# Binder substitutions against a Saprospiraceae orphan protein

The target is an orphan protein from a Saprospiraceae bacterium.

Target sequence: MNFIKLCLVSLLTGWWMVPTNLVKHDLHLSKTELAVNAEDQAIQMSLHIYTDDLERAIEQMNGATDLKISTEHEKEEAVQWIYDYLSAHLQLTVDGEAKPFDWVGKEPTSDFQAIWVYLEIPGIAAVKDLQVKYDVLMELYDDQRNILMVLDSAGKRTYHLFEPKQKSIDISF

Starting binder: MSERIRRIKEQFGAGTGDRAAEEERRDADDIADLREQAARGDDEAREILPLLRELLPRQRANRARRRLRRAR

The two are predicted to dock like this:
């Protein structure tokens, strides 16, 4: 058998057998808004996440089911599990020091499909350099996109896209 | 706590009225900024803009339909 013929067939077959996922039917998206608030001396954040996606992520993380987020039957542990999940997938390094955030609260969106989560890093009046790792839901979805909006002291908004190929960015203030 | 949430929300343009209307205003503000930034040649803004402008309303509609099916 000719060795060169086997190599050529394998190469052509390999190229043909790699399908692309360029056409996605559902886009998975989360968004975090972040500001350094000098009056409150804190980094303050609001994170938007779809409830069905978040519940799947928590189930994968720890096996919990039936969280019923944003209902009167919401599990008592839901807030702690959301906090644990977000702590693992949204991580901030402020001027070279890793900083955990505090839970402030949450509320549903008007259509109850998503929640806003409110988070704060206290004791910070100014930031020079911020590293953000933001891979929320990327363990579940290869089409997950996460958007960080940063609001500066002049009211200017800048936007940063996170995707499975780039889960971390550096921001200079 | 409730007051702290309100201050955080207002900083980002929320918490001053009808929640559905304020959500639309937040999206519109993002889209307006991204449109301007994309026009100035910001490559990241060019990539983000279609995500918010064209796909986000479609996903909301699809999720709303799924929720209605489950509630029946």

Every structure and binding outcome here comes from computation rather than experiment.

## 1. Q59R

Q: In the binder's third helix, Q59 touches target L27 and hydrogen-bonds to its backbone. How does Q59R change predicted affinity?

A: Predicted affinity rises, and this variant becomes the reference. R59 hydrogen-bonds to target H48 and lies against D111, whose acidic side chain plausibly welcomes a positive neighbour.

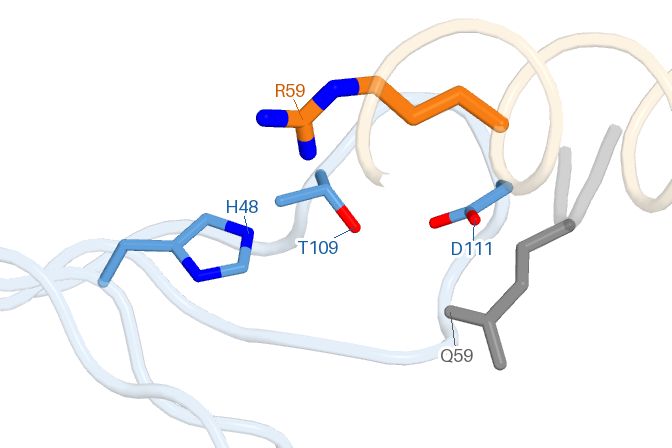
Q59R near target H48, T109 and D111, with the old binder overlaid on the new pose (old side chain gray, new orange, target residues blue). In every panel, a dashed line is a polar contact in that particular model; some don't hold up in repeat predictions, and the text doesn't count them.

## 2. R26M+L34V

Q: In helix 2, R26 forms a salt bridge with target E33, hydrogen-bonds to S46 and rests on W116, while binder L34 touches target Y159. Relative to the reference, would R26M+L34V be expected to raise or lower binding?

A: Neither; predicted binding stays similar. The target's W116 and Y159 remain in contact. The contacts do not explain why losing arginine's polar bonds is tolerated here.

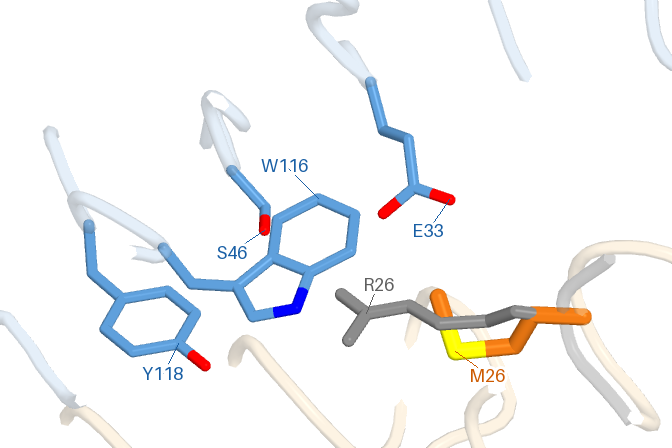
R26M with target E33, S46, W116 and Y118.

## 3. E23S+E44V

Q: Binder E23 hydrogen-bonds to the side chain and backbone of target S110; E44, in helix 3, bonds to the backbone of target L161. If we introduce E23S+E44V, does predicted binding go down?

A: Yes, predicted binding drops sharply. S23 has no lasting contact, and V44 only grazes the target. Serine is probably too short and valine's side chain cannot hydrogen-bond, but either loss could dominate.

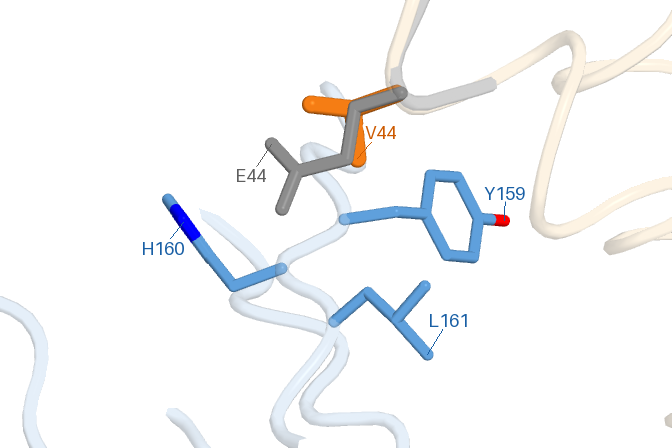
E44V beside target Y159, H160 and L161.

## 4. R63L

Q: In helix 3, R63 hydrogen-bonds to target S110 and touches D111. Would swapping the reference for R63L improve our binder?

A: No, it is a predicted sideways move. L63 still touches target D111. Its bond to S110 goes, as does binder R59's to target H48, so neither appears essential.

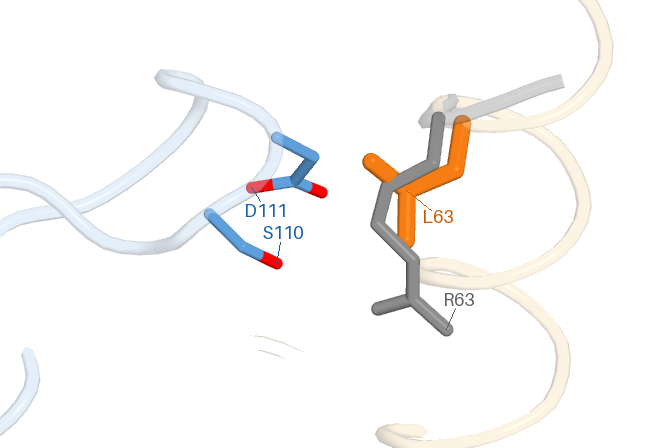
R63L beside target S110 and D111.

## 5. R19E+E23Q

Q: In helix 2, R19 hydrogen-bonds to the backbone of target P108, and E23 to target S110. Is R19E+E23Q predicted to strengthen or weaken binding?

A: It is predicted to weaken it greatly. E19 sits near the target's like-charged E107, while Q23 leaves S110 and merely brushes W116. Repulsion and lost hydrogen bonds could both contribute.

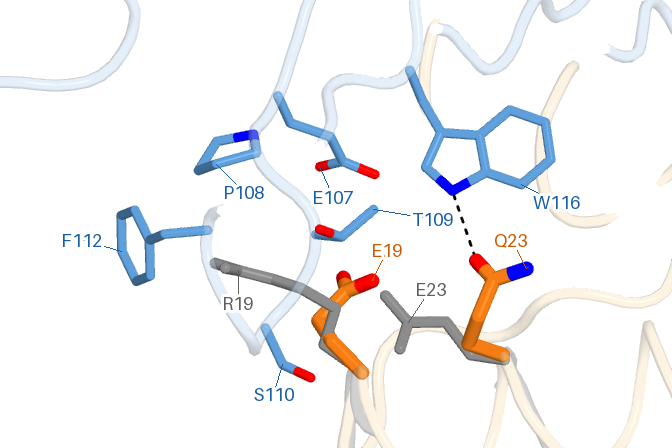
R19E+E23Q with target E107, P108, T109, S110, F112 and W116.

## 6. E47F+L55V

Q: In helix 3, E47 touches target L161 near the acidic E163, and binder L55 touches target L29. Is E47F+L55V predicted to bind more tightly than the reference?

A: No, about as tightly in the prediction. Both new side chains make only glancing contact. Relief from charge repulsion may offset poorer packing, or neither position may matter much.

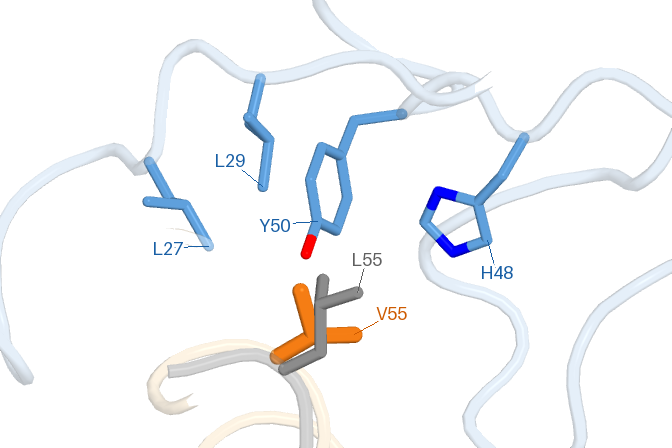
L55V near target L27, L29, H48 and Y50.

## 7. Q37N+L51F

Q: Binder Q37 hydrogen-bonds to the backbone of target R157, and binder L51 rests against target R145 and I147. How does Q37N+L51F change predicted affinity?

A: Predicted affinity holds steady. The shorter N37 loses contact, and F51 keeps only target R145, so the larger ring apparently adds no useful packing.

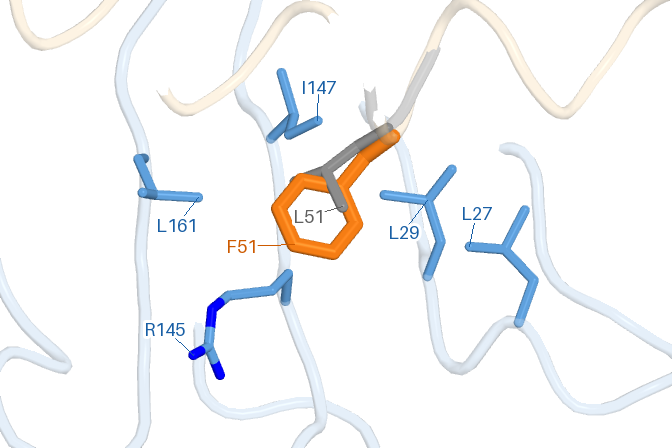
L51F with target L27, L29, R145, I147 and L161.

## 8. D29Q+R59L

Q: Binder D29 forms a salt bridge with target R157, while R59 contacts target H48 and D111. Relative to the reference, would D29Q+R59L be expected to raise or lower binding?

A: It is expected to lower it. Q29 touches target R157 without pairing charges, and L59 turns to target L27. Undoing the earlier arginine gain is a likely cause, though the pair does not isolate it.

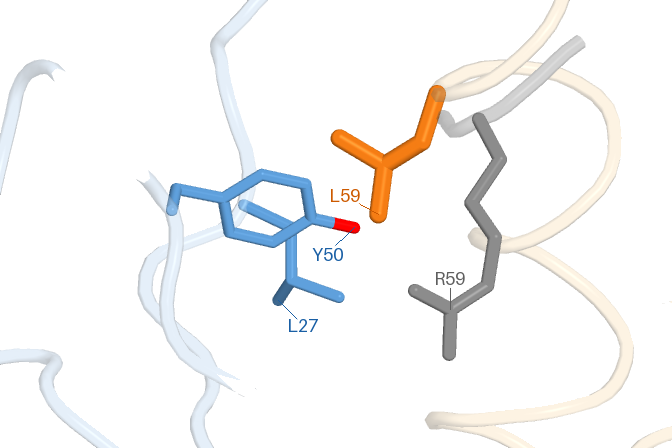
R59L near target L27 and Y50, with the old binder overlaid on the new pose.

## 9. E23D+L56A

Q: Binder E23 touches target T109 and hydrogen-bonds to S110; L56, in helix 3, has no lasting target contact. If we introduce E23D+L56A, does predicted binding go down?

A: No, predicted binding goes up, and this becomes the reference. D23 keeps the bonds to target S110, A56 makes no contact, and binder R26 gains a hydrogen bond to target Y118. The shorter acid may seat helix 2 better, but the credit belongs to the pair.

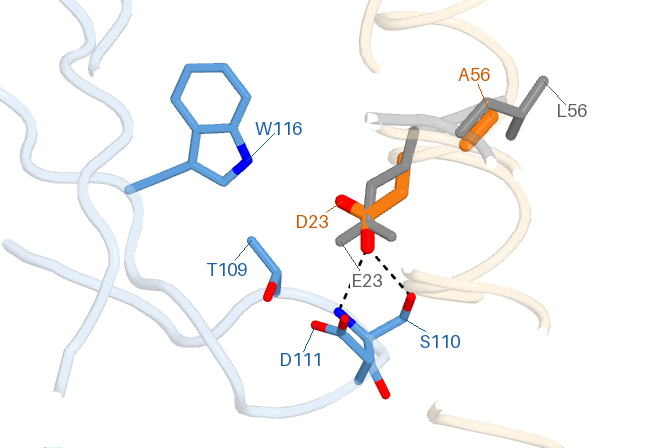
E23D+L56A with target T109, S110, D111 and W116.

## 10. R19L

Q: Binder R19 lies along target P108, T109 and S110, bonding to the P108 backbone. Would swapping the reference for R19L improve our binder?

A: No, the predicted change is lateral. L19 touches only target S110. Arginine therefore seems dispensable here, suggesting that variant 5 suffered from its added negative charge, its change at position 23, or both.

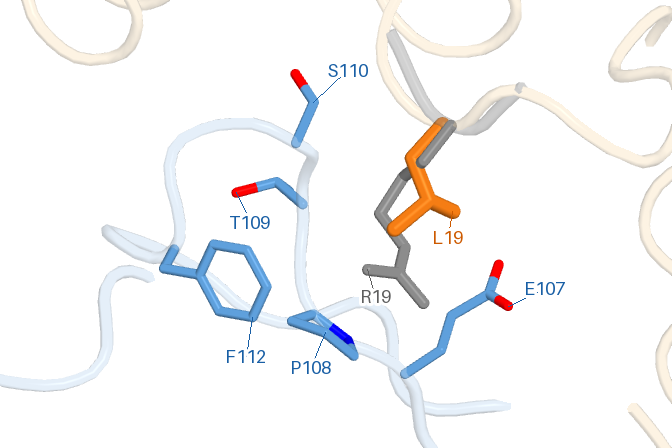
R19L with target E107, P108, T109, S110 and F112.

## 11. R26M+D29S

Q: Binder R26 contacts target E33, S46, W116 and Y118, while D29 pairs with target R157. Is R26M+D29S predicted to strengthen or weaken binding?

A: It is predicted to weaken it greatly. M26 only grazes target E33, and S29 trades its salt bridge for a hydrogen bond to R157. Either lost charge pair could be responsible.

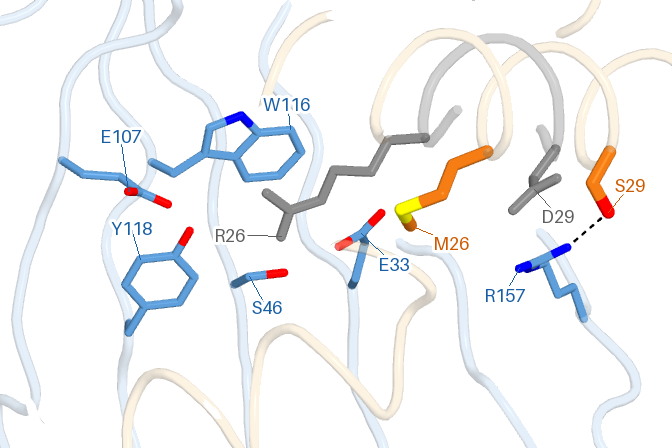
R26M+D29S with target E33, S46, E107, W116, Y118 and R157.

## 12. R26M

Q: Binder R26 pairs with target E33 and hydrogen-bonds to S46 and Y118. Is R26M alone predicted to bind more tightly than the reference?

A: No, far less tightly in the prediction. M26 rests on target W116 but loses those polar bonds, which this reference appears to need. Variant 2 tolerated methionine, but it carried L34V and lacked E23D+L56A, so the cost seems to depend on context.

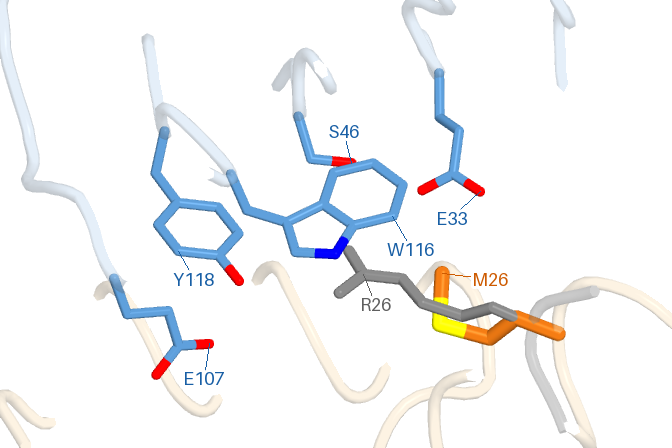
R26M with target E33, S46, E107, W116 and Y118.

## 13. I5M+E54D

Q: In helix 1, I5 lies against target G105 and Y118; in helix 3, E54 brushes target L27. How does I5M+E54D change predicted affinity?

A: Predicted affinity holds steady. M5 keeps its partners and also reaches target E107, while D54 loses contact. Methionine seems an adequate hydrophobic stand-in.

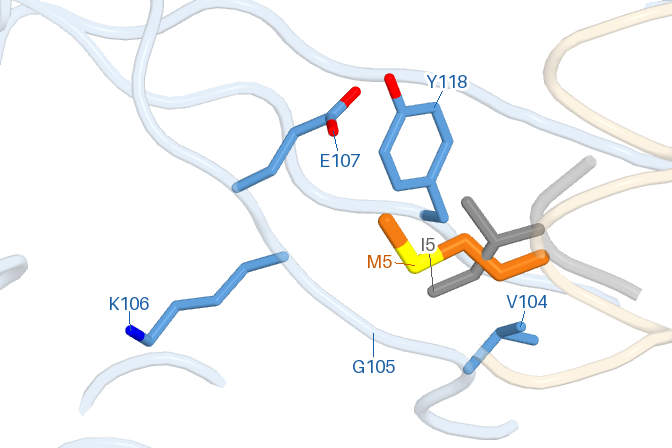
I5M with target V104, G105, K106, E107 and Y118.

## 14. Q37A

Q: At the end of helix 2, Q37 hydrogen-bonds to the backbone of target R157. Relative to the reference, would Q37A be expected to raise or lower binding?

A: Neither; it is expected to leave binding about the same. A37 loses contact, as N37 did, suggesting that this bond contributes little.

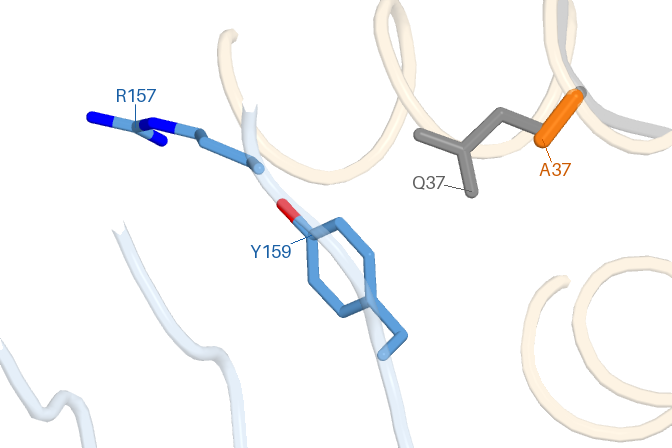
Q37A near target R157 and Y159.

## 15. Q11L+E54K

Q: In helix 1, Q11 hydrogen-bonds to target N37 and Q44, while binder E54 skims target L27. If we introduce Q11L+E54K, does predicted binding go down?

A: No, predicted binding holds steady. L11 settles against target A35 and L151, and K54 against target L27. Nonpolar packing may compensate for the lost hydrogen bonds.

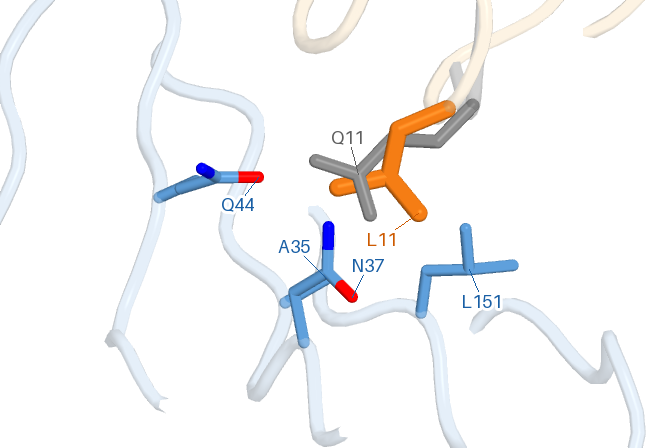
Q11L with target A35, N37, Q44 and L151.

## 16. D29S

Q: In helix 2, D29 forms a salt bridge with target R157. Would swapping the reference for D29S improve our binder?

A: No, predicted binding is much the same. S29 only brushes target R157 and Y159. The bridge seems expendable, perhaps because binder D30 and D33 also pair with R157 in the reference. This points to R26M as the main liability in variant 11.

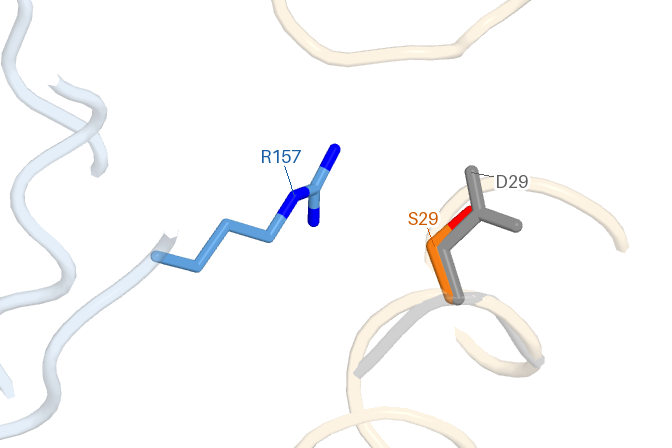
D29S beside target R157.

## 17. E36A

Q: In helix 2, E36 has no lasting target contact. Is E36A predicted to strengthen or weaken binding?

A: Neither; predicted binding stays about the same. A36 also makes no contact, as expected for a position outside the interface.

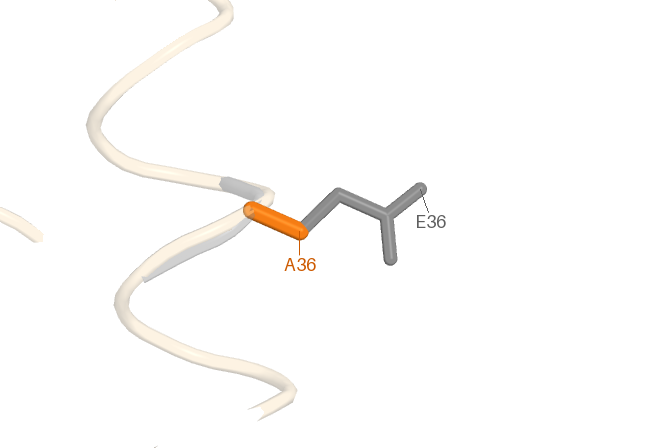
E36A, with no target residue close enough to draw.

## What this target wants

The best design is variant 9, which carries Q59R+E23D+L56A and is predicted to bind better than the start.

Final binder: MSERIRRIKEQFGAGTGDRAAEDERRDADDIADLREQAARGDDEAREILPLLRELAPRRRANRARRRLRRAR

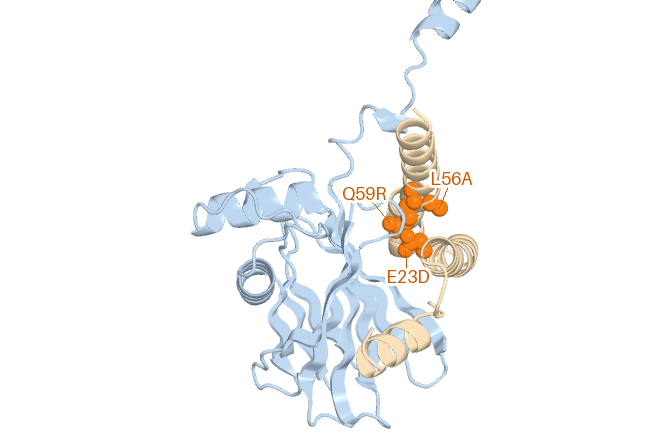
The final complex, with the target pale blue, the binder pale orange and side chains that differ from the start as orange spheres.

The predictions favor arginine at binder position 59, beside target H48 and D111, and in this design at position 26, among target E33, S46 and Y118. They also favor an acid at position 23 that hydrogen-bonds to target S110, with aspartate plus A56 the best combination tried.

In the modelled interface, binder I8 lies against target V104 and Y118, F12 against target M149 and L151, and I48 and L52 against target I147. Binder D30 pairs with target K31 and R157. None of these binder residues was varied, so their importance is inferred from structure alone.

Binder positions 5, 11, 29, 34, 36, 37, 47, 51, 54, 55 and 63 each accept substitutions with little predicted change, some only tested in pairs, and position 19 accepts leucine. The predictions argue against R26M in the final design and against E23S+E44V, R19E+E23Q and D29Q+R59L, each of which gives up polar contacts with the target.